# Tuning a nanobody against a probable glycine cleavage system H protein

The target, a probable glycine cleavage system H protein: MGEVPDDLRYTAEHEWVREEGEEVTIGITDFAQNALTEVVWVELPEIGSNVEEMEAFASVESVKSVSEIYAPVAGSVSNINQSLEESPEKINEDPYGSGWICKITVHGGLNPDILLDAASYSALIED

The starting nanobody: QVQLVETGGGLVQTGGSLRLSCKASGRTSSINAMGWFRQAPGKERDFVAKIYMVIPYTTYADSVKGRFTISRDNASNMVYLLMNNLKPEDTAVYYCAALDVYNVYRVSENEYDYWGQGTQVTVSS

Numbering is sequential along each chain, not by an antibody scheme, and residues are the binder's unless marked as the target's. All structures and outcomes here are computed predictions, untested by experiment.

The site mixes hydrophobic patches with acidic side chains. Of the nanobody's three binding loops, CDR1 meets target A12, CDR2 lies across target E13, M54, D113 and I114, and CDR3 reaches target H14, F31, L36 and V66. Each variant is made from the working design, the best so far.

## P to R at position 56, V to I at 104, Y to G at 105

What do these mutations do to predicted binding? Very little, so the working design stays. R56 adds a backbone hydrogen bond to target D113, and the larger I104 reaches target F31 and A32. G105 gives up tyrosine's packing and its hydrogen bond to target A35, so gains and losses may cancel.

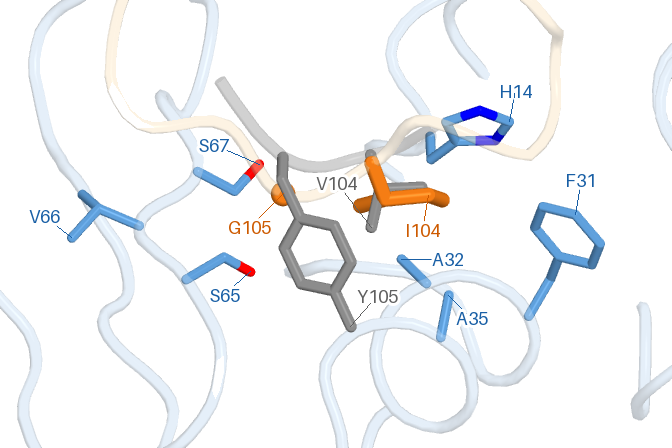
V to I at 104 and Y to G at 105 near target F31, A35 and S65, with old side chains gray, new ones orange and target residues blue. Throughout, dashed lines are the polar contacts of just the one model drawn; the text follows the consensus of the predictions, so the two can differ.

## S to K at position 30, P to Y at 56, V to Y at 104

How does modelled affinity respond? It decreases. K30 and Y56 only graze the target. Y104, perhaps too bulky, loses contact with target H14 and the backbone bond to target S67.

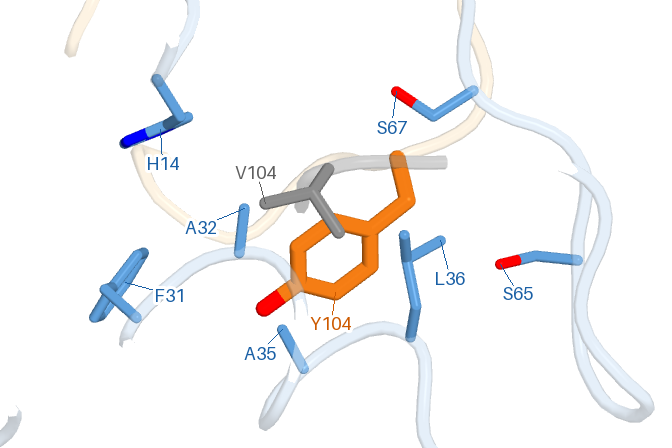
V to Y at 104 among target H14, L36 and S67.

## N to I at position 32, I to H at 55

How does this variant stack up against the working design? Far behind in predicted binding. N32 hydrogen-bonds to target A12's backbone, which isoleucine's side chain cannot do, and histidine is more polar than the I55 resting against target I114 and L116. Either could matter, but the variant cannot be placed reliably.

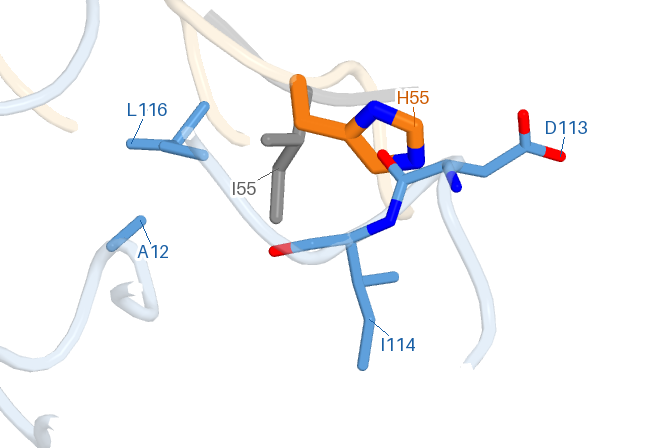
I to H at 55, laid onto the earlier design's pose, near target I114 and L116.

## Y to L at position 52, V to I at 54, Y to S at 57

What happens to predicted binding? It suffers greatly. The mutations remove both rings lying against target M54 and the hydroxyl available to target E13, while enlarging the side chain beside target L124. The new contacts are uncertain.

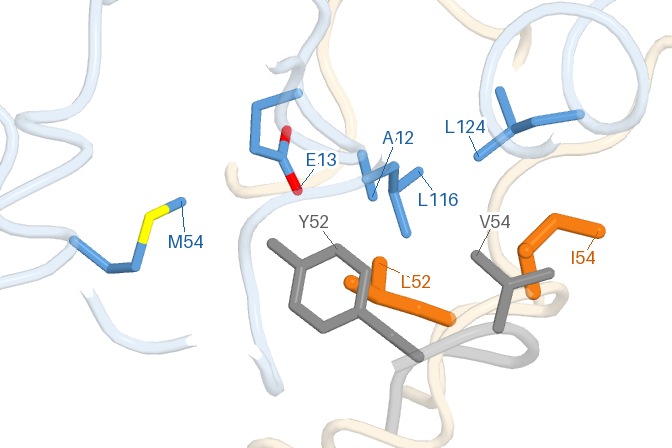
Y to L at 52 and V to I at 54 near target E13, M54 and L124.

## N to W at position 32, I to E at 55

What is the effect on computed affinity? It falls sharply, and no dependable pose emerges. Plausibly, tryptophan is too large to replace N32 at target A12, and glutamate's charge is unwelcome beside hydrophobic target I114 and L116.

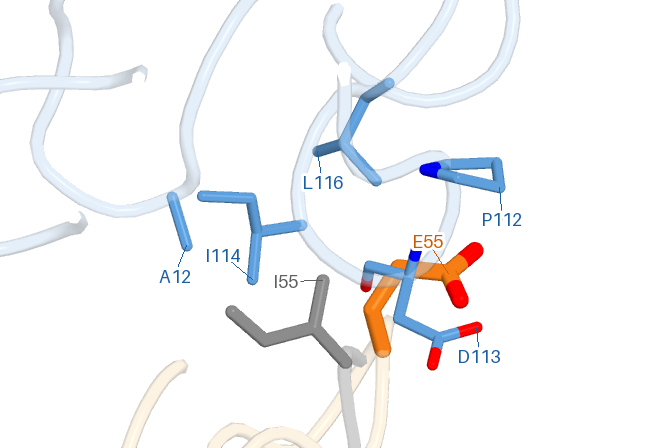
I to E at 55 near target D113, I114 and L116.

## S to N at position 29, Y to F at 105

Where does this variant stand on predicted binding? Roughly level, and it is not kept. Position 29 still just brushes target D127. F105 keeps the packing against target L36, K64 and S65 but loses the hydrogen bond to target A35, suggesting that bond is dispensable.

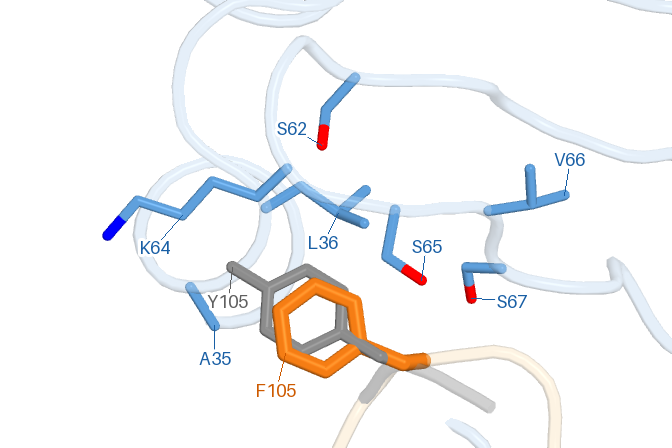
Y to F at 105 beside target A35, L36 and K64.

## Y to N at position 105, R to Q at 106

Do these mutations alter predicted binding? Not appreciably, so the working design stays. N105 retains only the packing against target S65, while Q106 trades a backbone bond with target V66 for a hydrogen bond to target E13. The ring at 105 appears unnecessary.

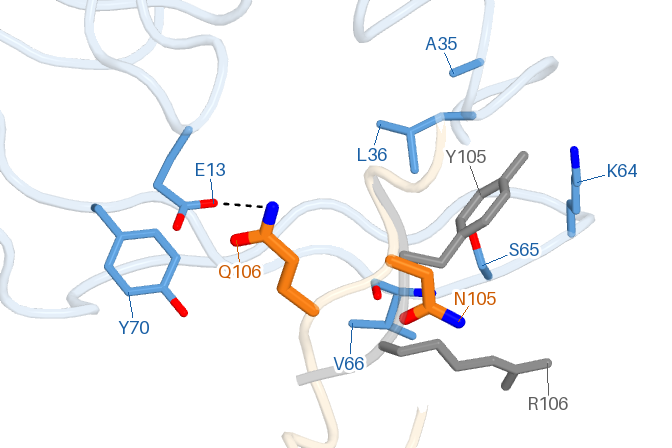
Y to N at 105 and R to Q at 106 near target E13, S65 and V66.

## Y to F at position 102, V to I at 104, Y to G at 105

How is modelled affinity affected? It increases, and this becomes the working design. Lacking tyrosine's hydroxyl, F102 packs against target I125 and D127 as well as F31. I104 adds target F31 and A32, while G105 makes little contact. The same mutations at 104 and 105 were neutral alongside R56, which points to F102 without isolating it.

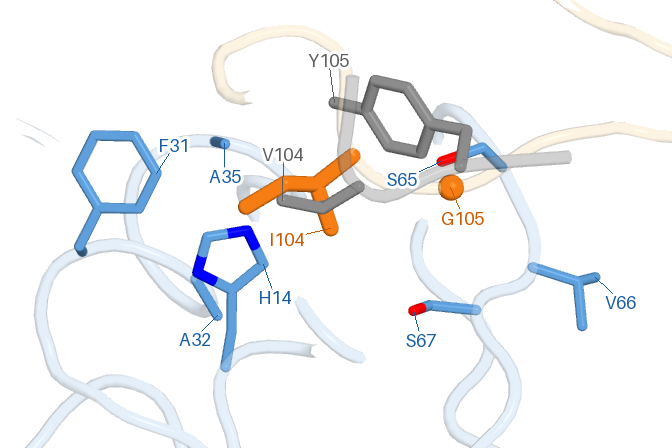
V to I at 104 and Y to G at 105 near target F31, A32 and S65.

## Y to N at position 52, E to Y at 109

How does this variant compare on predicted binding? It trails badly, with no trustworthy pose. Replacing E109 removes a like charge near target E68, which ought to help, so losing Y52's ring against target A12, E13 and M54 is the likelier cause.

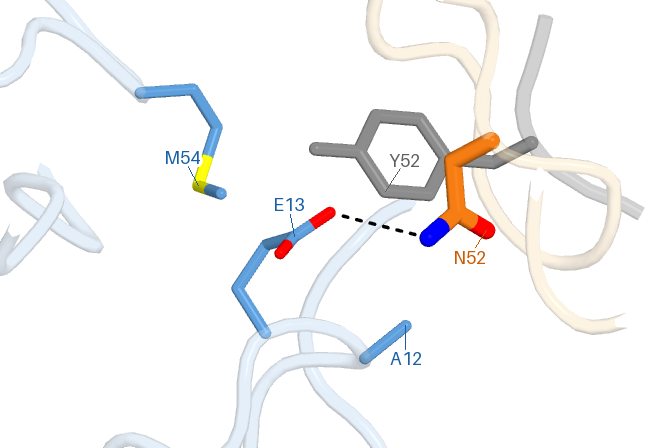
Y to N at 52 near target A12, E13 and M54.

## I to V at position 55, F to Y at 102, G to V at 105

What do these mutations mean for predicted binding? They impair it severely. Y102 keeps target F31 but loses target I125 and D127, and neighboring I104 slips off target F31. The shorter V55 meets target L116 in place of I114. V105's new contact with target S65 apparently cannot compensate.

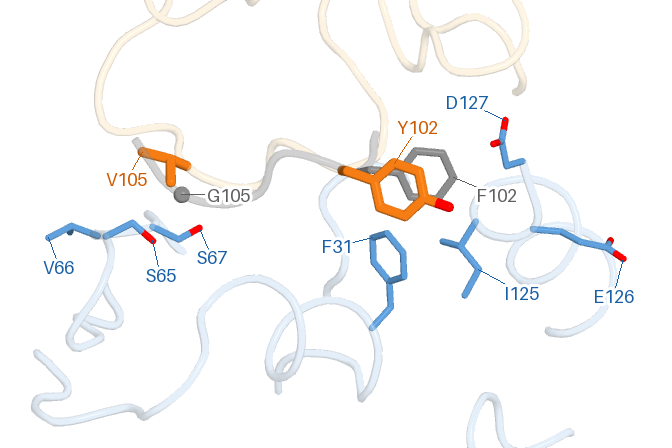
F to Y at 102 and G to V at 105 near target F31, S65 and I125.

## F to L at position 102, G to I at 105, R to F at 106

Which way does computed affinity move? Steeply down. L102 reaches only target F31, perhaps lacking the ring's breadth. I105 gains packing against target S65, but F106 loses the backbone bond to target V66.

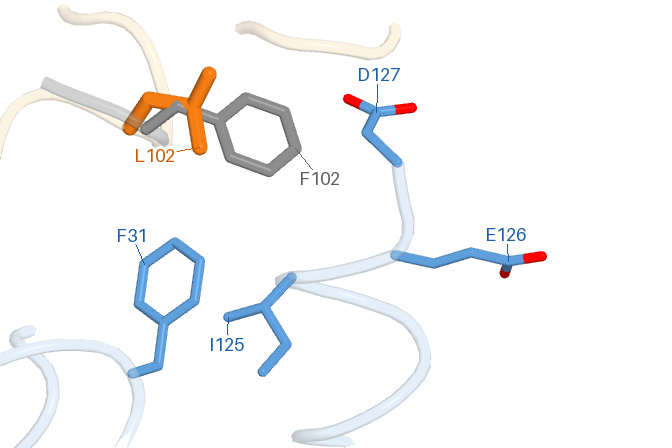
F to L at 102 near target F31, I125 and D127.

## S to R at position 30, P to R at 56

How does this variant rank on predicted binding? Ahead, and it becomes the working design. Where S30 has no stable contact, R30 forms a salt bridge with target D127. R56 keeps proline's packing against target D113, adding a salt bridge and a backbone hydrogen bond. Both charges suit these acidic loops, so either may contribute.

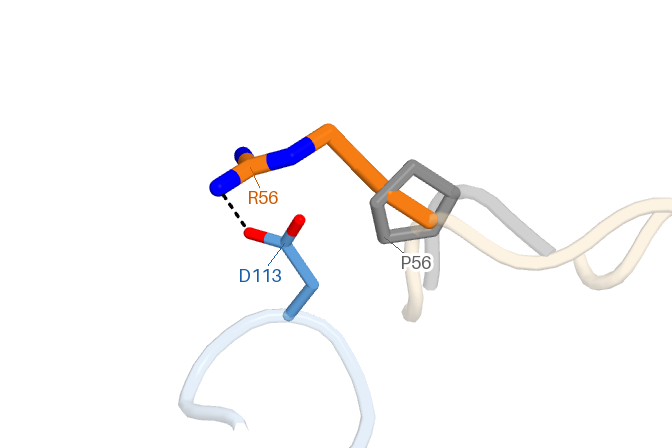
P to R at 56 beside target D113.

## Y to W at position 52, R to N at 56, R to F at 106

What becomes of predicted binding? It is much weaker, and the pose is uncertain. Tryptophan may not fit Y52's place by target E13, N56 cannot form the salt bridge to target D113, and F106 removes another positive charge facing an acidic target.

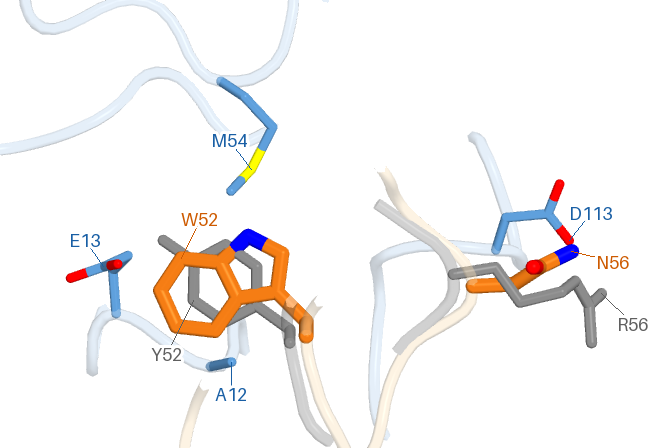
Y to W at 52 and R to N at 56 near target E13, M54 and D113.

## R to Y at position 56, G to A at 105, R to T at 106

How does expected affinity change? It drops markedly. Y56 retains the backbone bond to target D113 but loses the salt bridge and packing. T106 loses its backbone bond to target V66, and A105 remains peripheral. Losing the arginines probably matters most.

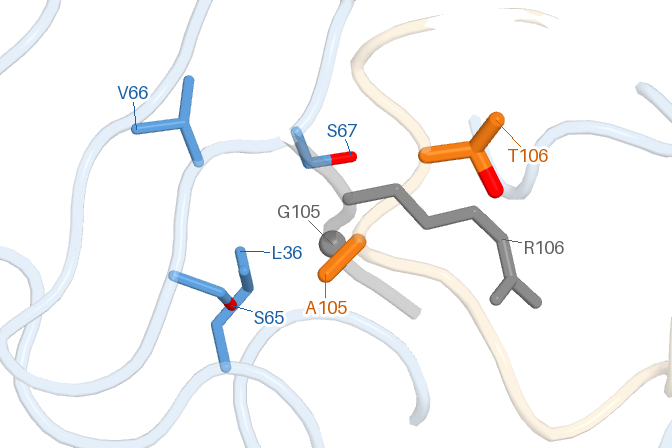
R to T at 106 and G to A at 105 near target S65, V66 and S67.

## N to S at position 32, F to Y at 102

How does this variant measure up on predicted binding? It falls behind. The shorter S32 loses the hydrogen bond to target A12. Y102 exchanges some packing for hydrogen bonds to the backbone of target I125 and D127, a reminder that new polar contacts need not bring a net gain.

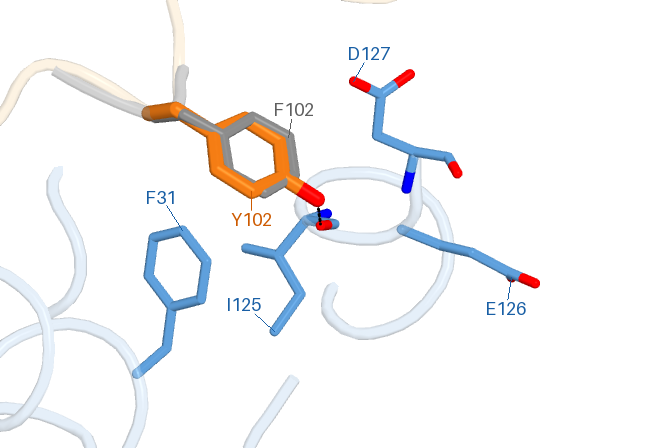
F to Y at 102 near target F31, I125 and D127.

## A to Y at position 33, L to R at 99, Y to M at 112

What do these mutations do for predicted binding? They improve it and are kept. Their own contacts do not explain why: Y33 only skims target E13, and positions 99 and 112 still make no lasting contact. The effect may be indirect, since R106 gains a salt bridge with target E13, plus packing and a hydrogen bond with target Y70.

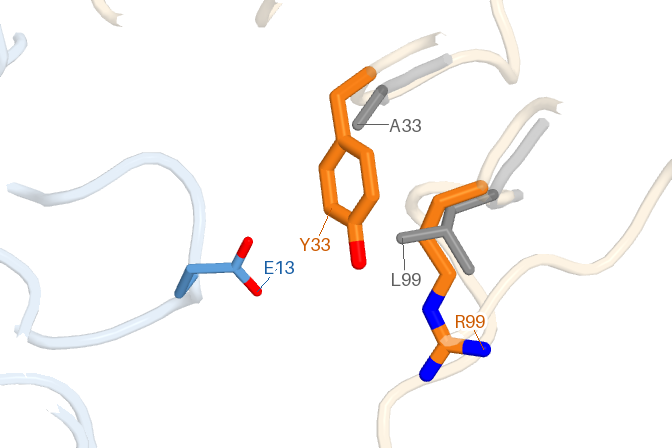
A to Y at 33 and L to R at 99, with target E13.

## What this target wants from a binder

The best design overall, predicted to bind far better than the start: QVQLVETGGGLVQTGGSLRLSCKASGRTSRINYMGWFRQAPGKERDFVAKIYMVIRYTTYADSVKGRFTISRDNASNMVYLLMNNLKPEDTAVYYCAARDVFNIGRVSENEMDYWGQGTQVTVSS

It carries forward R30, Y33, R56, R99, F102, I104, G105 and M112.

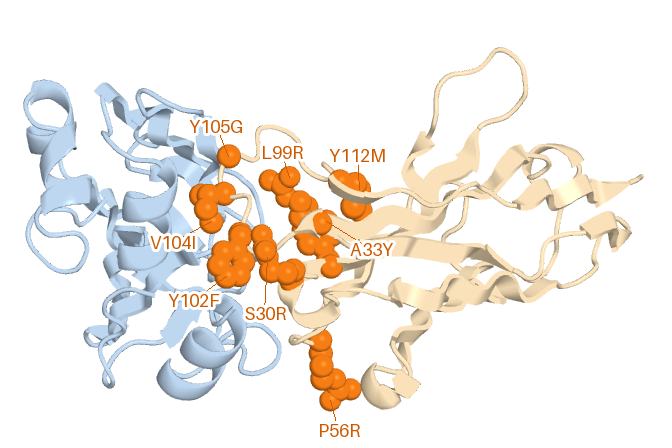
The final complex, with the target pale blue, the binder pale orange and side chains that differ from the start as orange spheres.

Because mutations come in groups, single-position preferences are inferences. The predictions favor hydrophobic contacts: F102 against target F31 and I125, I104 against target F31, A35 and L36, and I55 against target I114 and L116. They also favor retaining Y52 and Y57 over target M54, and N32's hydrogen bond to target A12.

Around these, they favor arginines facing acids: R27 and R30 at target D127, R56 at target D113, and R106 at target E13. Position 105 can do without a side chain. The predictions argue against polar residues at 55, a bulky ring at 104, tyrosine or leucine at 102, replacing N32 or Y52, and removing R56 and R106 together.